Mutating a minibinder against a glutaredoxin domain protein

The target is a glutaredoxin domain-containing protein from Verrucomicrobiota.

Target sequence: MELTLYSRKWCSWCIDAKDYLKDKGYRFQEIDVGKDRQAYEDMKRLSAQTYVPTFVAGDKVLANFDTNQLEKFLTEHQISPQKTSC

Starting sequence of the 76-residue minibinder: SMRAKIRRLMRTIRRALKAANSMSAREIAILIALLQRRASAVMEEAGEYTPETDKLIELWRRVYRRLKRLAKAKAQ

Predicted starting complex, target first:
């Protein structure tokens, strides 16, 4: 399952989301919407919102979330971490 | 100028961190939200990454992590 995080470098919840995902062993693509205007437009279409962070797991989208909401989303959709180290 | 706005916000962020030592966890959470809004406004006005905006971003990321740790400690 493809995991994508739309983020901005200065966004506190984006910082939290990246830290959470990395700490738990999730692999994900990070897209910086502050650098990439087309990616920002794509994010808005996917989420129907203008806010970061936006997390996409396959066809499922979570927008404008904190780490508690992220944890619930991952559990609800049974998305497991993919650890890359021992 | 944009440089001046960035420097003012950086001073505000530094002062806010010092003031946070006397704040509750709830007050620090409110402070984080306020500073995040101000950083977003400055970055939107700048419209691009420059050496000055990179300094602001680096400072904010470091201060945010410190504020978060401080708030967590006060909530315990």
């Amino acid at each position: 399952m493809e995991l994508t995080l739309y983020s901005r470098k200065w966004c506190s919840w984006c910082i939290d989301a990246k830290d959470y995902l990395k700490d738990k062993g999730y692999r994900f693509q990070e897209i910086d919407v502050g650098k990439d205007r087309q990616a920002y437009e794509d994010m808005k279409r996917l989420s129907a919102q203008t806010y970061v962070p936006t997390f996409v797991a396959g066809d499922k989208v979570l927008a404008n979330f904190d780490t508690n909401q992220l944890e619930k989303f991952l559990t609800e959709h049974q998305i497991s971490p993919q650890k890359t180290s021992c | 100028s944009m440089r001046a706005k960035i420097r003012r916000l950086m001073r505000t962020i530094r002062r806010a961190l010092k003031a946070a030592n006397s704040m509750s966890a709830r007050e620090i959470a409110i402070l984080i939200a306020l500073l995040q809004r101000r950083a977003s406004a400055v970055m939107e006005e700048a419209g691009e990454y420059t050496p000055e905006t990179d300094k602001l971003i680096e400072l904010w990321r470091r201060v945010y992590r410190r504020l978060k740790r401080l708030a967590k400690a006060k909530a315990q």

All structures and binding effects here are computed rather than measured, so they may be mistaken.

1. What does A39V/S40D do in the binder's second helix? Ala39 only grazes the target's Trp10, and Ser40 hydrogen-bonds to it. Prediction: The modelled interface improves, and this mutant becomes the parent sequence. Val39 rests against Trp10 while Asp40 keeps the hydrogen bond. Fuller hydrophobic contact or a stronger acceptor for the indole NH could be responsible.

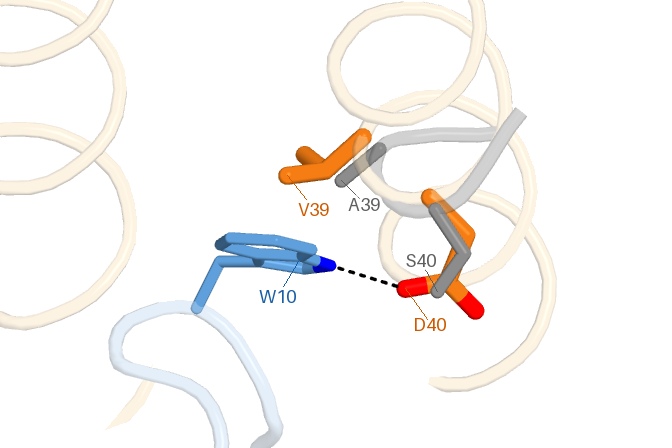
A39V/S40D beside target Trp10, with old side chains in gray, new ones in orange and target residues in blue. The close-ups each come from a single predicted structure, whose polar contacts are dashed; the discussion ignores those that don't recur across predictions.

2. How does Q36T/W60F fare? The binder's Gln36 hydrogen-bonds to the target backbone at Trp10 and Ser12, while Trp60, in the third helix, lies against Trp10 and also bonds to its backbone. Prediction: Affinity is expected to decrease sharply, and no reliable bound arrangement emerges. Threonine has less reach and phenylalanine lacks a ring NH, so either could break these bonds.

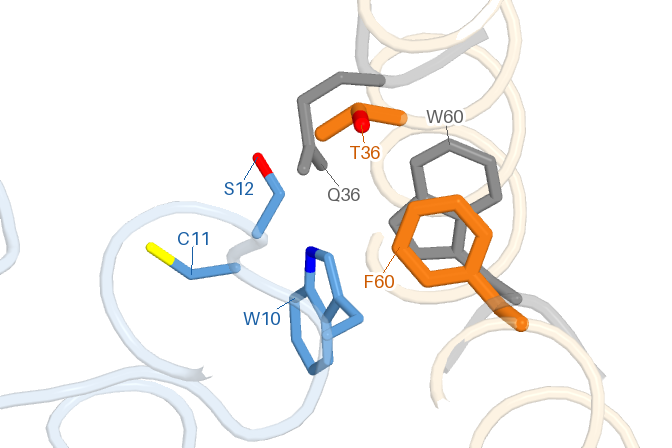
Q36T/W60F with target Trp10, Cys11 and Ser12.

3. What follows from V39L/I57E? The binder's Val39 contacts target Trp10, and its Ile57 sits against target Lys9 and Trp10. Prediction: The mutant scores far below the parent sequence, with no trustworthy placement on the target. Leucine may crowd the tryptophan, or glutamate may bring charge into a greasy patch.

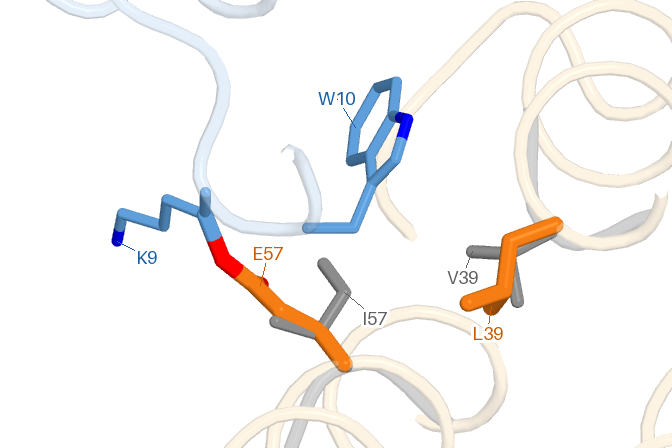
V39L/I57E with target Lys9 and Trp10.

4. What is the effect of R65W? Arg65, in the binder's third helix, forms a salt bridge with target Asp19. Prediction: The mutation is predicted to be severely damaging, leaving the complex ill defined. A bulky, neutral ring cannot replace the charge pair, which probably contributes to the loss.

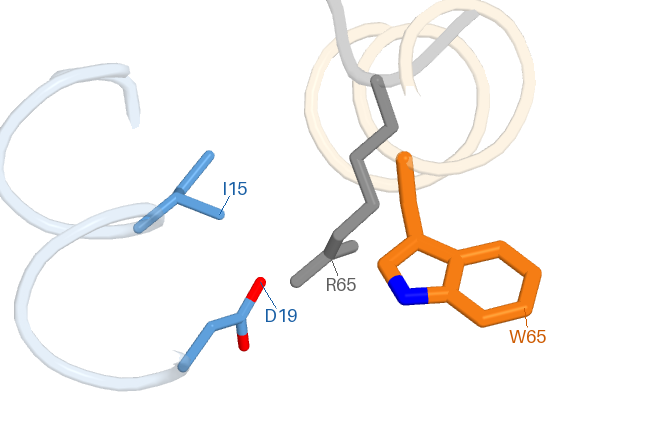
R65W near target Ile15 and Asp19.

5. How does M43W affect the second helix, where the binder's Met43 leans on target Trp10? Prediction: The modelled interface deteriorates greatly, and new contacts cannot be assigned with confidence. A rigid indole may not fit where flexible methionine does.

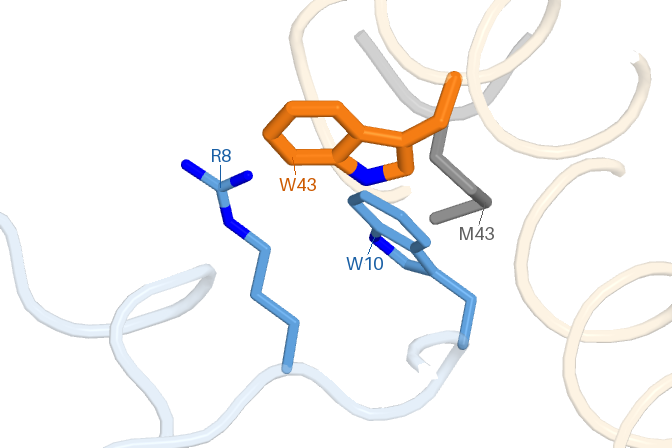
M43W beside target Arg8 and Trp10.

6. What about M43Y, which puts a smaller ring in place of the same methionine against target Trp10? Prediction: Predicted affinity decreases steeply, again without a dependable structure. The two results suggest that this spot is poorly shaped for large aromatics.

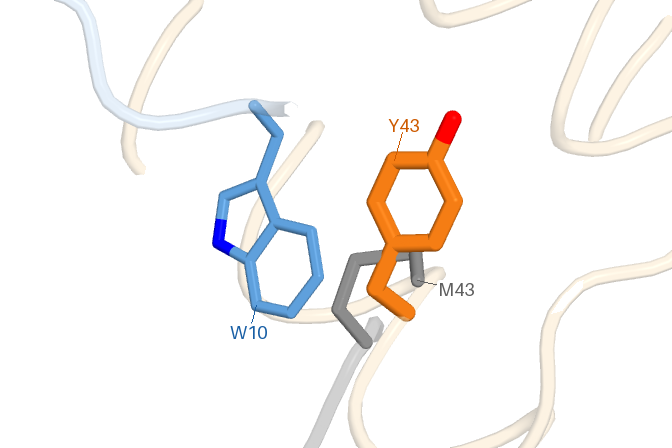
M43Y beside target Trp10.

7. What happens with Y49Q? Tyr49, in a binder loop, touches target Lys9, Trp10, Gly34 and Lys35 and hydrogen-bonds to Asp32. Prediction: The mutation is predicted to be tolerated, scoring about level with the parent sequence, but is not carried forward. Gln49 retains only the Lys35 contact. The contacts do not explain why losing so much costs so little.

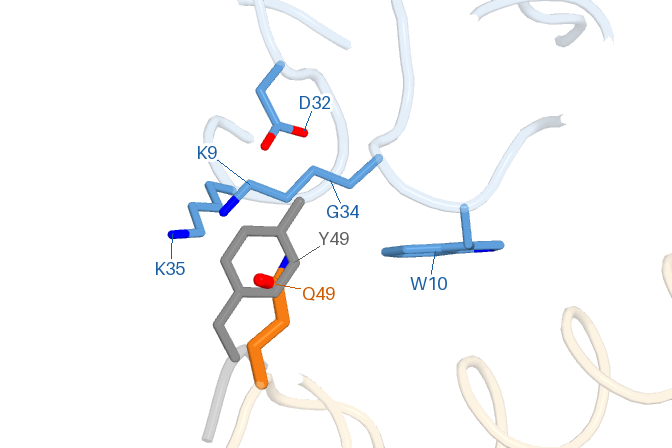
Y49Q among target Lys9, Trp10, Asp32, Gly34 and Lys35.

8. How does Y49K/K68Y compare? It replaces the loop tyrosine bonded to target Asp32, along with the third-helix lysine that forms a salt bridge with target Asp16. Prediction: This mutant scores far below the parent sequence and finds no convincing binding position. Losing the salt bridge is a plausible cause, though lysine at 49 could also be repelled by target Lys9 and Lys35.

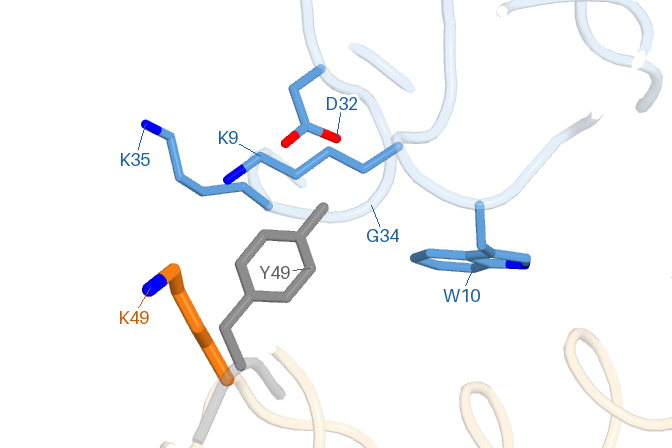
Y49K, overlaid on the parent's pose, with target Lys9, Trp10, Asp32, Gly34 and Lys35.

9. What does M43E do, exchanging the methionine against target Trp10 for an acid of similar length? Prediction: It is predicted to be highly damaging, and the bound geometry is uncertain. Burying a carboxylate is probably costly. Taken with the aromatic mutants, this suggests that position 43 needs a side chain both slim and nonpolar.

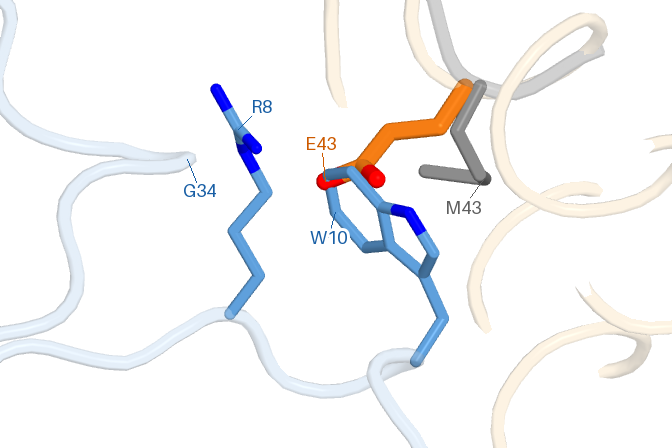
M43E, overlaid on the parent's pose, with target Arg8, Trp10 and Gly34.

10. What comes of Q36T/Y49Q? The binder's Gln36 bonds to target Trp10 and Ser12, and its Tyr49 spans the target loops carrying Trp10 and Asp32. Prediction: The modelled interface deteriorates. Thr36 only brushes Ser12, and Gln49 touches just Lys35. Since Y49Q alone makes little difference, the lost hydrogen bonds at 36 are the likely cause.

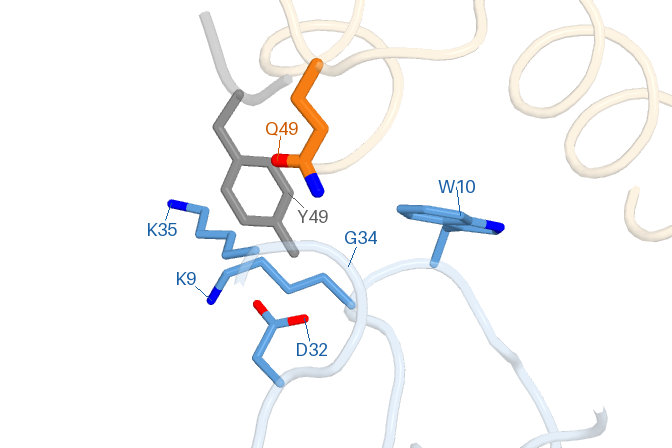
Y49Q in the double mutant, with target Lys9, Trp10, Asp32, Gly34 and Lys35.

11. Where does V39I/D40S land? The binder's Val39 presses on target Trp10, and Asp40 hydrogen-bonds to the same residue. Prediction: Predicted affinity is essentially unchanged, and the parent sequence stays. Ile39 and Ser40 preserve both interactions. This hints that a branched side chain at 39 matters more than charge at 40, although neither is tested alone.

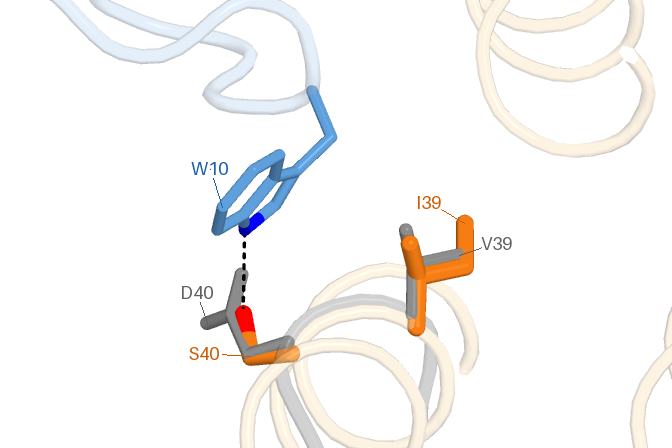
V39I/D40S beside target Trp10.

12. How does the loop respond to Y49D, which replaces the tyrosine touching target Lys9, Trp10, Asp32, Gly34 and Lys35? Prediction: The mutant scores below the parent sequence. Asp49 makes only glancing contact with Lys9 and Lys35. Because neutral glutamine is tolerated, aspartate's shorter reach or repulsion from Asp32 is a likelier explanation than the missing ring.

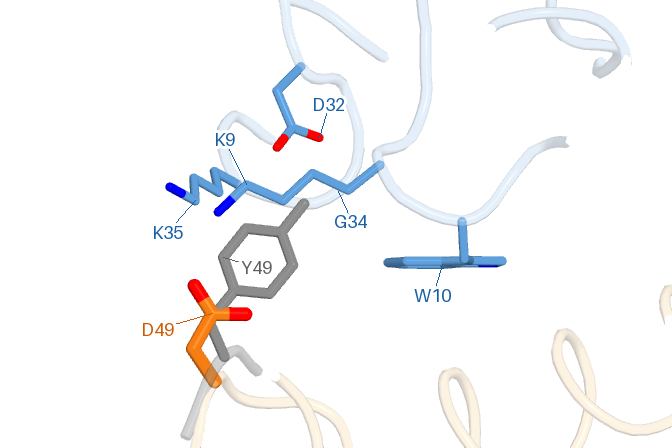
Y49D among target Lys9, Trp10, Asp32, Gly34 and Lys35.

13. What does E48T/R61V change? Glu48, in the binder loop, has no lasting contact with the target. Arg61, in the third helix, bonds to the backbone of target Lys9, touches Ile15 and lies near Lys18. Prediction: Predicted affinity increases, and both mutations join the parent sequence. Thr48 still makes no consistent contact, while Val61 keeps the Ile15 contact and gives up the hydrogen bond. Relieving repulsion from Lys18 may outweigh that loss, but a contribution from E48T cannot be excluded.

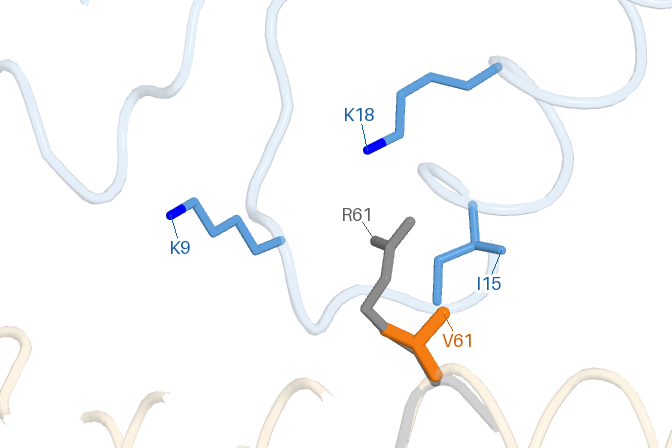
R61V with target Lys9, Ile15 and Lys18.

14. What is the result of Y64H? Tyr64, in the binder's third helix, lies across target Ser12, Ile15 and Asp16 and hydrogen-bonds to Asp16. Prediction: The modelled interface deteriorates badly, with no clear docking position. Histidine is probably too short and polar to cover this helical patch and reach Asp16.

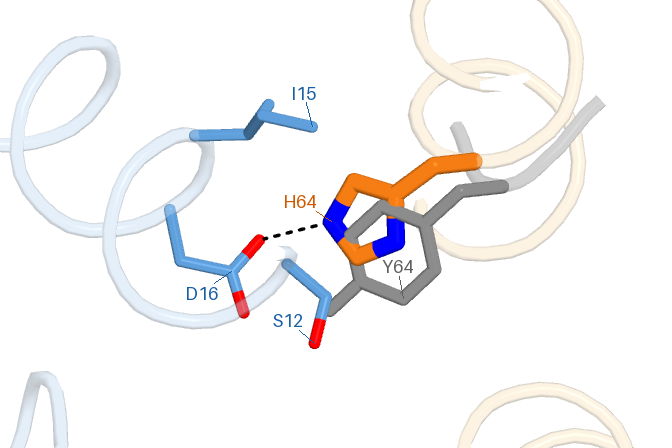
Y64H with target Ser12, Ile15 and Asp16.

15. And what of Q36L/Y64H? It replaces the glutamine bonded to target Trp10 and Ser12 as well as the tyrosine covering Ser12, Ile15 and Asp16. Prediction: The pair is predicted to be strongly damaging. Leu36 rests on Trp10 without hydrogen bonds, His64 touches only Ser12, and the binder's Arg65 loses a contact it has with target Ile15 in the parent sequence. Leucine's nonpolar contact apparently cannot offset these losses.

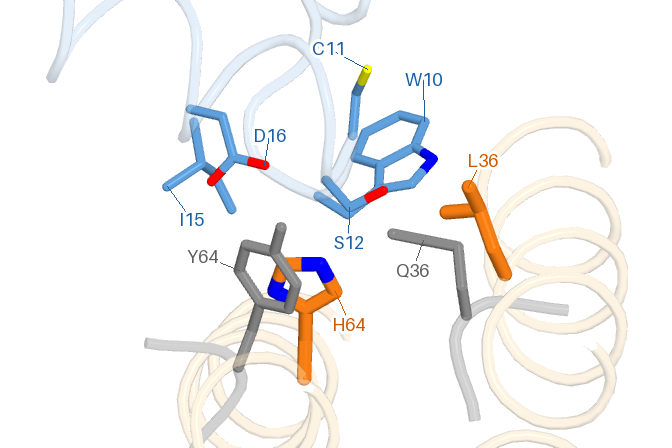
Q36L/Y64H with target Trp10, Cys11, Ser12, Ile15 and Asp16.

16. How does Q36H/W60S perform? The binder's Gln36 and Trp60 both bond to the backbone of target Trp10, and Gln36 also bonds to Ser12. Prediction: Predicted affinity decreases by a wide margin. His36 lies against target Trp10, Cys11 and Trp13, Ser60 has no persistent contact, and binder Arg65 again leaves target Ile15. The missing backbone bonds and the gap left by the binder's tryptophan may both contribute.

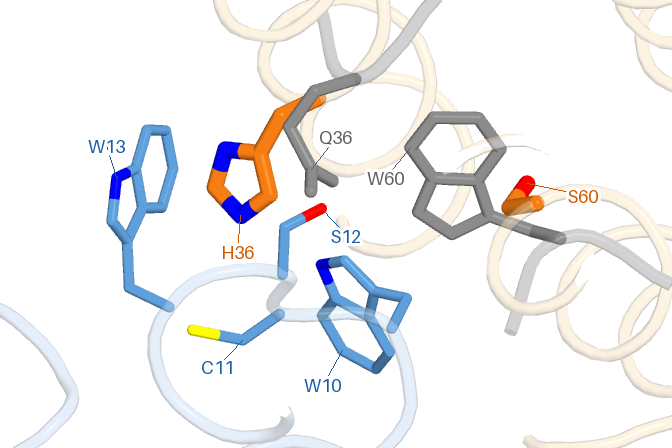
Q36H/W60S with target Trp10, Cys11, Ser12 and Trp13.

17. What does G47D do at a binder loop glycine that has no regular contact with the target? Prediction: The mutation is predicted to be advantageous and is kept. Asp47 only skims target Lys35, but the binder's Met43 and Ala46 gain backbone hydrogen bonds to that lysine. Replacing glycine may steady the loop, and the negative charge may help draw Lys35 in.

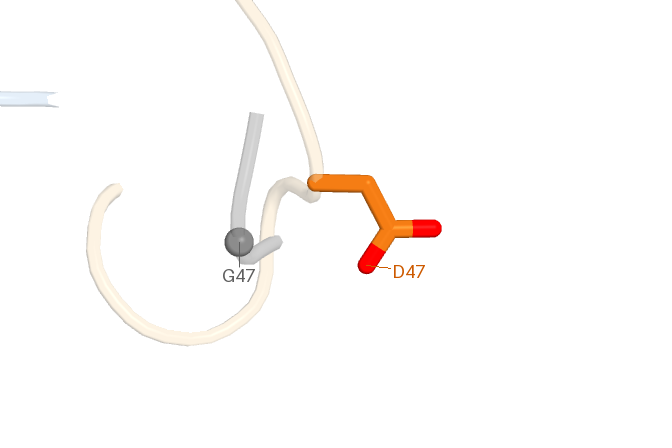
G47D in the binder loop, with no target residue near enough to be drawn.

The best design combines A39V/S40D/G47D/E48T/R61V. It scores far above the starting sequence, and its interface is modelled with confidence.

Final sequence: SMRAKIRRLMRTIRRALKAANSMSAREIAILIALLQRRVDAVMEEADTYTPETDKLIELWVRVYRRLKRLAKAKAQ

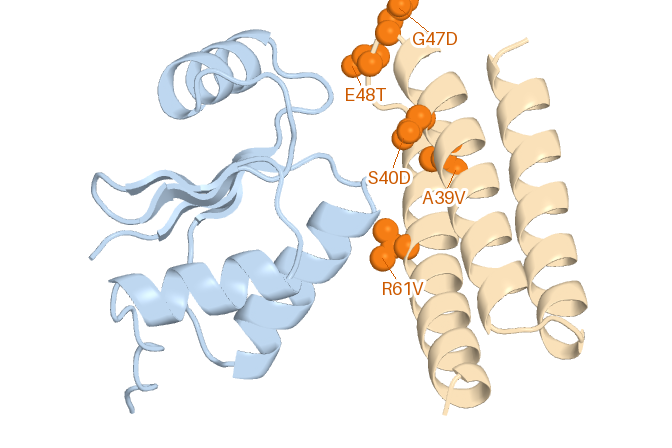
The final complex, with the target in pale blue, the binder in pale orange and side chains that differ from the start as orange spheres.

The predictions favor a binder that encloses target Trp10. Binder Val39, Met43, Ile57 and Trp60 supply the nonpolar walls, Asp40 adds a hydrogen bond, and Gln36 and Trp60 hold the target backbone. Isoleucine at 39 with serine at 40 serves about equally well. Along the target helix, the favored binder places Val61 on Ile15 and Tyr64 across Ser12, Ile15 and Asp16, with positive Arg65 and Lys68 facing Asp19 and Asp16. In the binder loop, the models prefer aspartate to glycine at 47, near target Lys35, and accept tyrosine or glutamine at 49.

They disfavor large rings or glutamate at 43, aspartate at 49, histidine at 64, tryptophan at 65 and, most likely, shortening Gln36. Replacing Ile57, Trp60 or Lys68 also looks risky, and a positive charge at 61 near target Lys18 may be best avoided, though that evidence comes only from paired mutations.